Mutating a minibinder against a Panacea domain protein

The target is an antitoxin SocA-like Panacea domain-containing protein from Methanobacteriaceae, and the sequence used may be just one domain of it. The site lies near its C-terminal end, where helices and loops present aromatic side chains among charged, often acidic, ones.

Target sequence: MEVNTKKMKELMHYIIDRCGHKNNVEKTVLYKILYFSDFDYFELNEKSITNETYQKYPRGPVPIHFDELKNELISENKITEEIQHVFPGSKHKKFNYYSNTSSKIQYINNDEIKVIEVVINKLSKMNARQISEYSHKDMPWRVAWEYDDLEYEFVFYRSEPYSVRDN

Starting minibinder, 78 residues: MTPEERERKRRYLLKMLRARFVKFEDTVGDIAAGADNPRNQAIKARLVSRFREAYDEYVALFGLPSEEVQAQYRRVMS

Predicted complex (target, then binder):
């Protein structure tokens, strides 16, 4: 099933507007808030918010359409990308995103927003190292081979504290 | 079934075996840590049945899996 581009762009913009101002909320943290929003919603409703494909990377789940859609949001003047070197002289870069406008919700519904807000409140406090370690213990990531797609249905094998269902 | 479809099914069954084994081990650990109750015993019993089901399907289609998966089977059935 193809990614819902309109929902994915709205979700990205919404998260950035809500918590992009926090220095700890850089690209890696955004990836995980996106992942857990879609996978937690799937656990509750047996469908995702965006239909995005996430892949298993060493630092955790990675949404495969993020860079393309991020560039669209920038061209529409909805967000700004800030790139910094981790240290002076370092080749490692840190990517932060700031919202230029208030996010508008047209395609995402109220039930989806409830799940997204729970995820933001739980995860926006974590830095890249913490959130990567957290994501490595989630069942969809644990059962996948490196660089494979993460299968949504393995949320039904989650244990505490990852399971969002009451069973 | 095409070779590609067959390989996709094989990989999917291996992911399912891994998920059911990991969840079984998590549940056994919870029971050992003091959460030995009818709900967790029921979850454990269901996982034994579900793991066997996936294992039998894999063997029927592809033959014996890796030694690691065979060891997991013995552990689950013990």

All structures and binding effects described here are predicted by computation, and none is measured in the laboratory. The starting binder meets the target mainly through helix 1. Each mutant is built on and compared with the reference, the best design up to that point.

1. Tyr12Asp + Lys15Leu + Met16Asp. In the starting binder, Tyr12 packs against and hydrogen bonds to target Glu153. Lys15 lies on target Trp145 and Phe154 and forms salt bridges with Asp148 and Glu151, while Met16 touches target Phe154 and Tyr157. The result is a predicted loss. Neither aspartate holds a steady contact, and Leu15 keeps the aromatic packing without the salt bridges. Making the binder more negative opposite an acidic patch is a likely cause, though the mutations cannot be judged separately.

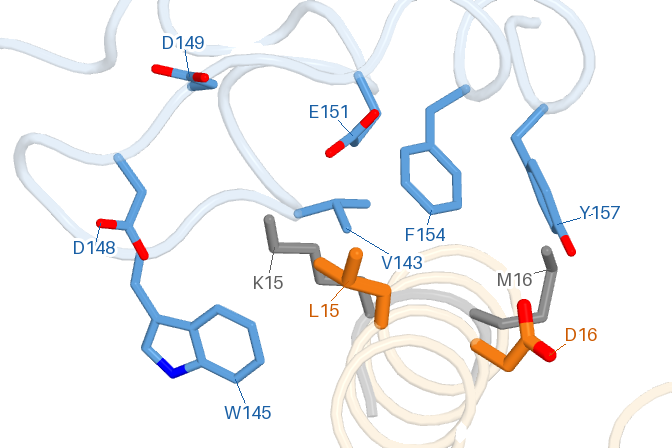
Lys15Leu and Met16Asp near target Trp145, Asp148, Glu151, Phe154 and Tyr157, with old side chains gray, new ones orange and target residues blue. Dashes in these pictures mark polar contacts in a single prediction; the text counts only contacts that most of the models share.

2. Arg18His. Binder Arg18 rests against target Val143 and hydrogen bonds to its backbone. Histidine here gives a predicted loss. It still touches Val143, but the hydrogen bond is gone, probably because the shorter side chain cannot reach the backbone.

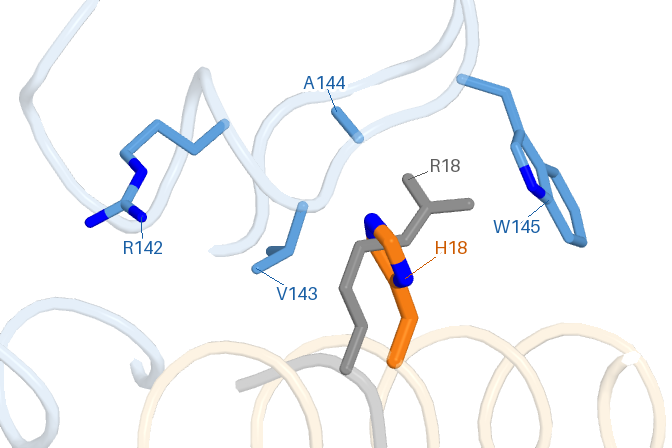
Arg18His beside target Val143 and Trp145.

3. Lys15Trp. The binder's lysine lays its carbon chain against target Trp145 and Phe154 and pairs its charge with Asp148 and Glu151. A large predicted loss follows. Trp15 packs against Trp145, Glu151 and Phe154 but cannot form salt bridges, and binder Tyr12 loses its hydrogen bond to target Glu153. Aromatic bulk appears to be a poor substitute for a positive charge here.

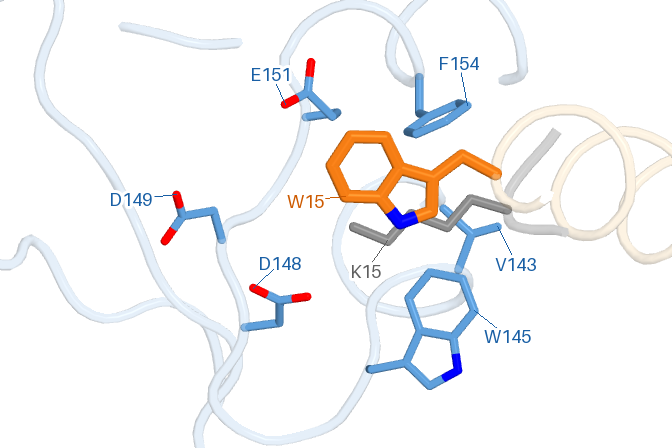
Lys15Trp among target Trp145, Asp148, Glu151 and Phe154.

4. Ala19Gly. The methyl group of binder Ala19 sits against target Phe154 and Tyr157. Removing it brings a predicted gain, and this mutant becomes the reference. Gly19 only grazes those rings and Val143, while binder Lys15 gains packing on target Glu151 and binder Arg20 gains a salt bridge with target Glu153. Glycine usually destabilizes a helix, and some aromatic contacts are lost, so the benefit may come from letting the helix settle differently against the target.

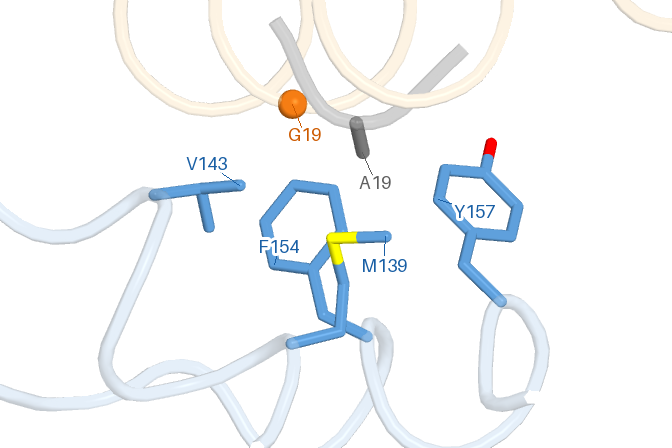
Ala19Gly facing target Val143, Phe154 and Tyr157.

5. Val48Thr. Val48, on binder helix 2, has no steady contact with the target. The mutant shows a predicted loss. Thr48 makes none either, but binder Lys23, Leu47 and Arg50 lose their respective contacts with target Met139, Tyr157 and Glu153. The added hydroxyl may disturb the binder's own packing, an indirect effect that the contacts cannot establish.

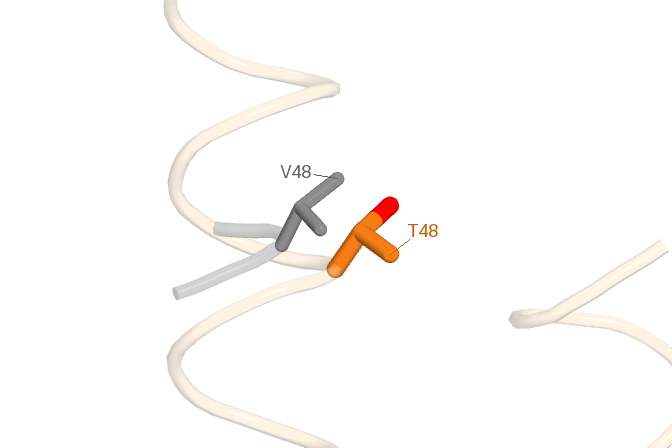
Val48Thr, with no target residue near enough to be drawn.

6. Arg18Thr. In the current reference, binder Arg18 packs against target Val143 and Trp145, hydrogen bonds to the Val143 backbone and sits near the like charge of target Lys56. The predicted loss is large. Thr18 retains only the Val143 packing. Any relief from charge repulsion seems to be outweighed by the lost hydrogen bond and tryptophan contact.

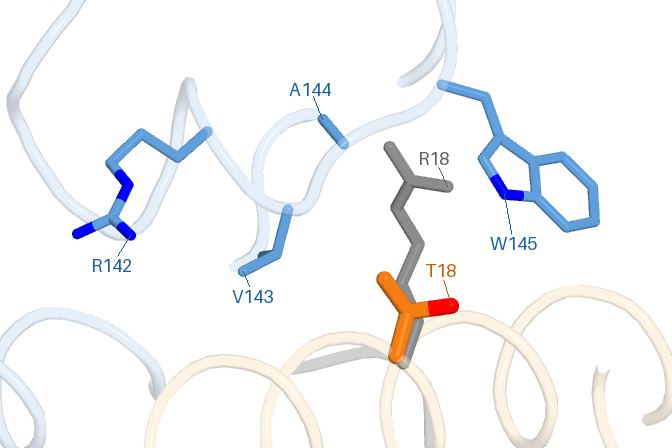
Arg18Thr next to target Val143 and Trp145.

7. Arg11His + Arg18His. Binder Arg11 forms a salt bridge with target Asp148, and binder Arg18 spans target Val143 and Trp145 near Lys56. Together the mutations give a predicted gain and are carried forward. His11 packs against Trp145 and hydrogen bonds to Asp148, while His18 touches Val143 and Trp145 without the close like charge. Arg18His alone is unfavorable in mutant 2, where it does not reach Trp145, so its effect may depend on His11, Gly19 or both.

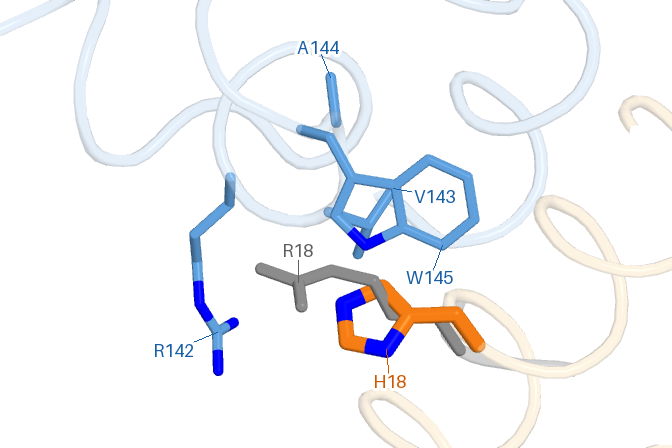
Arg18His with target Arg142, Val143, Ala144 and Trp145.

8. Leu14Ala + Val22Ser. Binder Leu14 only brushes target Trp145, whereas binder Val22 packs against target Val143. This pair produces a large predicted loss. The binder can no longer be placed reliably, so its new contacts are unknown. Replacing a nonpolar contact with a small polar side chain at position 22 is a plausible cause, but Leu14Ala may contribute.

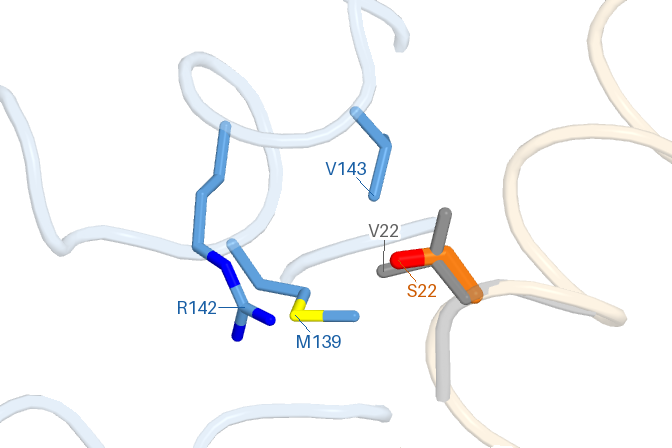
Val22Ser near target Met139, Arg142 and Val143, with the mutant superimposed on the reference pose.

9. Asp26His. Binder Asp26 forms a salt bridge with target Arg142. The outcome is a predicted loss. His26 makes only glancing contact with Arg142 and Met139, and contacts rearrange further along helix 1. A mostly neutral histidine probably cannot replace the carboxylate that complements this positive part of the site.

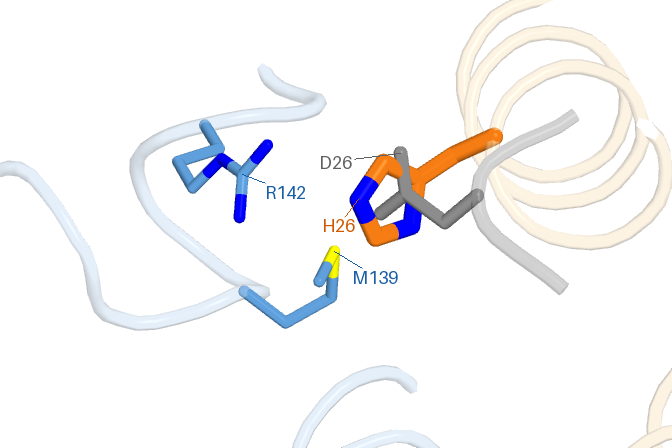
Asp26His opposite target Met139 and Arg142.

10. Lys15Thr + His18Phe. Binder Lys15 now packs against target Trp145 and Glu151, forms salt bridges with Asp148 and Glu151, and hydrogen bonds to the Asp149 backbone. Binder His18 touches target Val143 and Trp145. Changing both leads to a large predicted loss. Thr15 touches only Phe154 and Phe18 only Val143, so neither holds Trp145. The missing lysine charge is a likely contributor, as in mutant 3, although its share is not isolated.

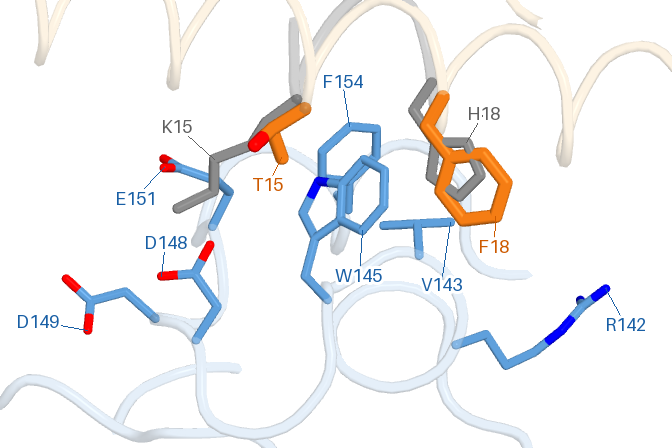
Lys15Thr and His18Phe around target Val143, Trp145, Asp148, Glu151 and Phe154.

11. Lys23Glu. Binder Lys23 lies against target Met139 and Tyr157 and hydrogen bonds to the Tyr157 backbone. Reversing its charge causes a large predicted loss. No dependable placement of the binder emerges. A carboxylate may be poorly tolerated beside nonpolar side chains and a backbone carbonyl, but there are no new contacts against which to check this.

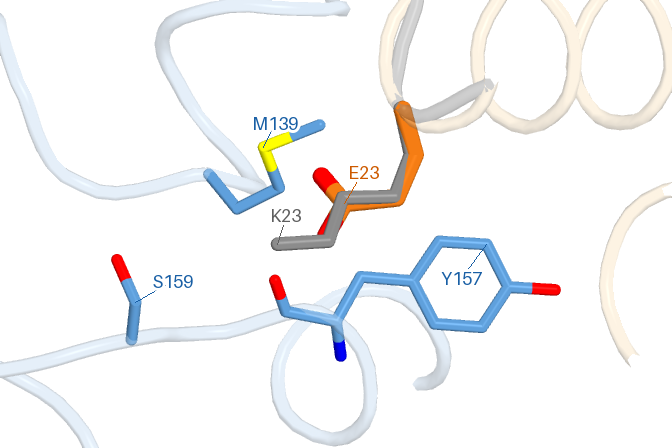
Lys23Glu near target Met139, Tyr157 and Ser159, with the mutant overlaid on the reference pose.

12. Leu14Met. Binder Leu14 makes marginal contact with target Trp145. Methionine yields a predicted loss. Met14 does pack against the tryptophan, but binder His18 leaves target Val143, and binder Arg20 loses its packing and hydrogen bond with target Tyr157. The closer local contact seems to come at the expense of others along the helix.

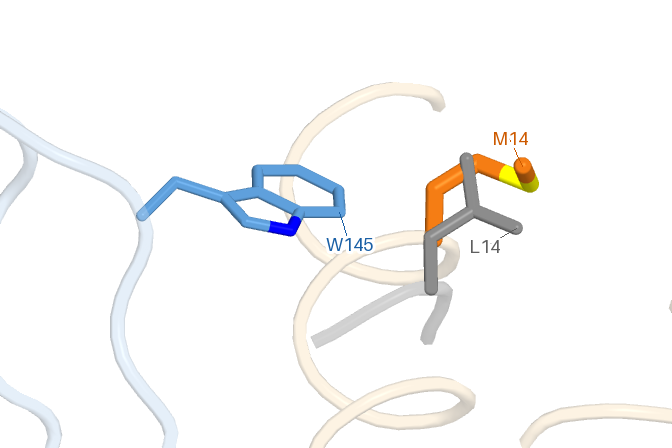
Leu14Met beside target Trp145.

13. Leu14Lys + Arg20Phe + Asp30Glu. On the binder, Leu14 skims target Trp145 and Asp30 has no steady partner. Binder Arg20 forms a salt bridge with target Glu153 and both packs against and hydrogen bonds to Tyr157. The combination is a predicted gain and becomes the reference. Lys14 packs against Trp145, Phe20 lies against Glu153, Phe154 and Tyr157, and Glu30 remains unengaged. On binder helix 2, Arg39 gains a hydrogen bond to the backbone of target Arg158, and Arg46 meets target Phe156. Aromatic packing by Phe20 is a reasonable explanation, but the mutations share the credit.

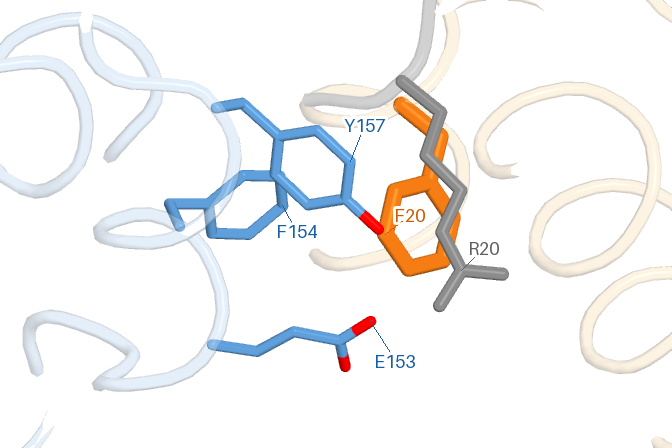
Arg20Phe against target Glu153, Phe154 and Tyr157.

14. Ala60Glu. Ala60, on binder helix 2, makes no lasting target contact. Predicted binding is essentially unchanged, and the reference keeps alanine. Glu60 finds no partner either, which suggests that the added charge lies too far from the interface to matter.

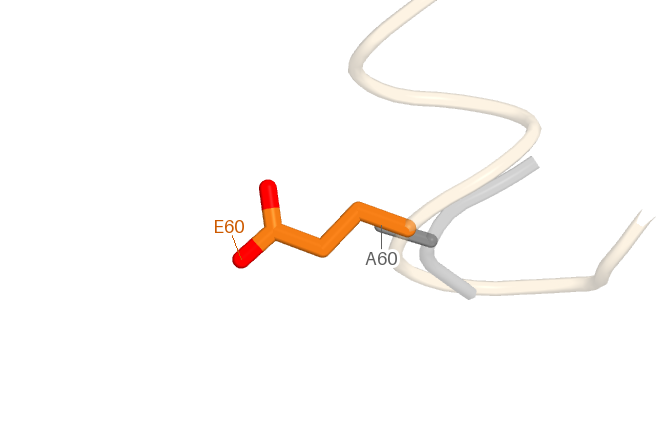
Ala60Glu, with no target residue within drawing distance.

15. Phe20Trp. Binder Phe20 packs against target Glu153, Phe154 and Tyr157. Enlarging the ring results in a predicted loss. Trp20 touches and hydrogen bonds to Tyr157 but gives up Glu153 and Phe154, and the helix 2 contacts with target Arg158 and Phe156 disappear. The indole may be too large to sit where the phenyl ring does.

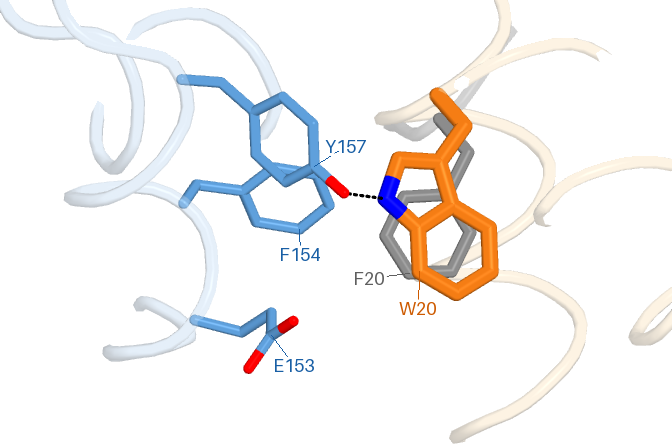
Phe20Trp near target Glu153, Phe154 and Tyr157.

16. Val22Ala + Lys23Gln + Leu47His. Binder Val22 touches target Val143, binder Lys23 engages target Met139 and Tyr157, and binder Leu47 meets Tyr157 from helix 2. The mutant registers a large predicted loss, and the binder shifts on the target. Ala22 now touches Arg142, Gln23 keeps the Met139 contact and the hydrogen bond to the Tyr157 backbone, and His47 has no steady partner. Binder His11 also lets go of target Asp148. Reduced nonpolar packing at positions 22 and 47 may allow the shift, though no single mutation can be blamed.

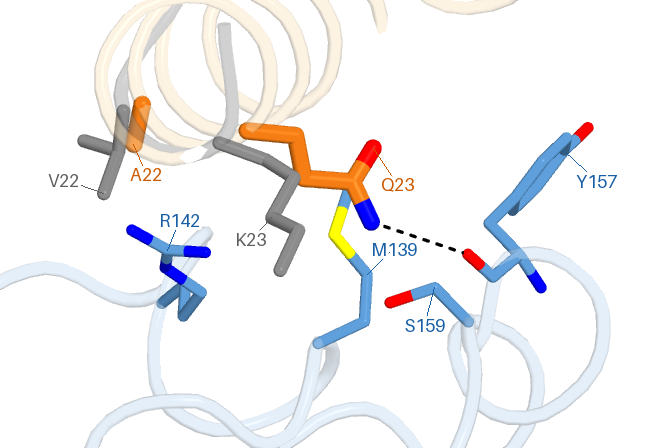
Lys23Gln and Val22Ala near target Met139, Arg142 and Tyr157, with the reference binder superimposed on the mutant's pose.

17. Lys23Ala. Binder Lys23 runs along target Met139 and Tyr157 and donates a hydrogen bond to the Tyr157 backbone. Shortening it gives a predicted gain, and the mutation is kept. Ala23 touches only Met139, but binder Asp26, Arg39 and Ile43 gain packing against target Met139, Glu160 and Tyr157, respectively. A small side chain probably leaves room for these neighbors to close in. This also suggests that the loss with Lys23Glu reflects the glutamate introduced more than the lysine removed.

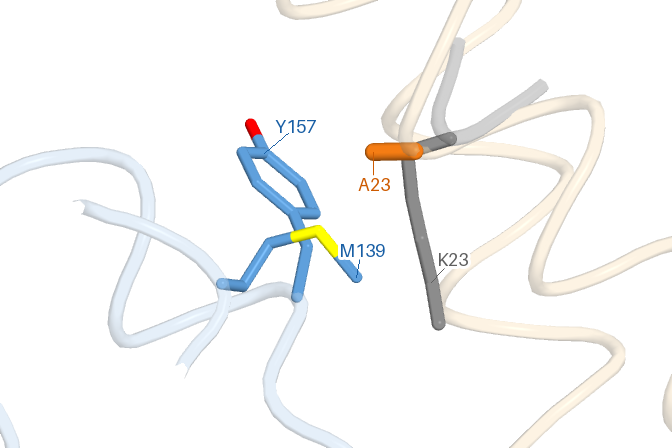
Lys23Ala beside target Met139 and Tyr157.

Mutant 17 is the best design overall, with a large predicted gain over the start and a confidently modelled interface. It carries Arg11His + Leu14Lys + Arg18His + Ala19Gly + Arg20Phe + Lys23Ala + Asp30Glu.

Final sequence: MTPEERERKRHYLKKMLHGFFVAFEDTVGEIAAGADNPRNQAIKARLVSRFREAYDEYVALFGLPSEEVQAQYRRVMS

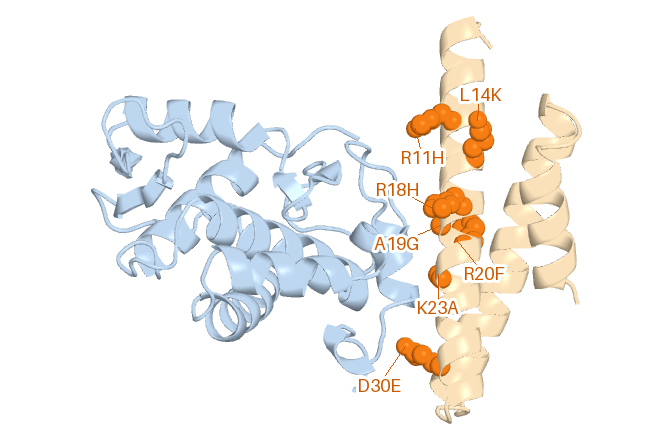
The whole final complex, with the target pale blue, the binder pale orange and the side chains that differ from the start shown as orange spheres.

The predictions favor a binder that matches the target's charges while covering its aromatic side chains. Binder Lys15 serves both purposes, packing against target Trp145 and pairing with Asp148 and Glu151, and every mutant that replaces it shows a predicted loss. Further along helix 1, binder Asp26 supplies the negative partner for target Arg142. Histidines at binder positions 11 and 18 both contact Trp145 and are favored when introduced together with Gly19 already present.

Around target Met139, Phe154 and Tyr157, the predictions favor small residues at binder positions 19 and 23, and phenylalanine over tryptophan at position 20. Nonpolar side chains complete the fit, with binder Val22 on target Val143 and binder Ile43 and Leu47 on target Tyr157. Helix 2 adds polar support through Arg39, Arg46 and Arg50, which reach the target's Arg158 backbone, Tyr157 and Glu153, respectively.

The changes predicted to be worth avoiding in the binder are removal of the charge at position 15 or 26, glutamate at 23, threonine at 18 or 48, and methionine at 14. Combinations that put aspartates at 12 and 16, or that shrink Val22, are also disfavored.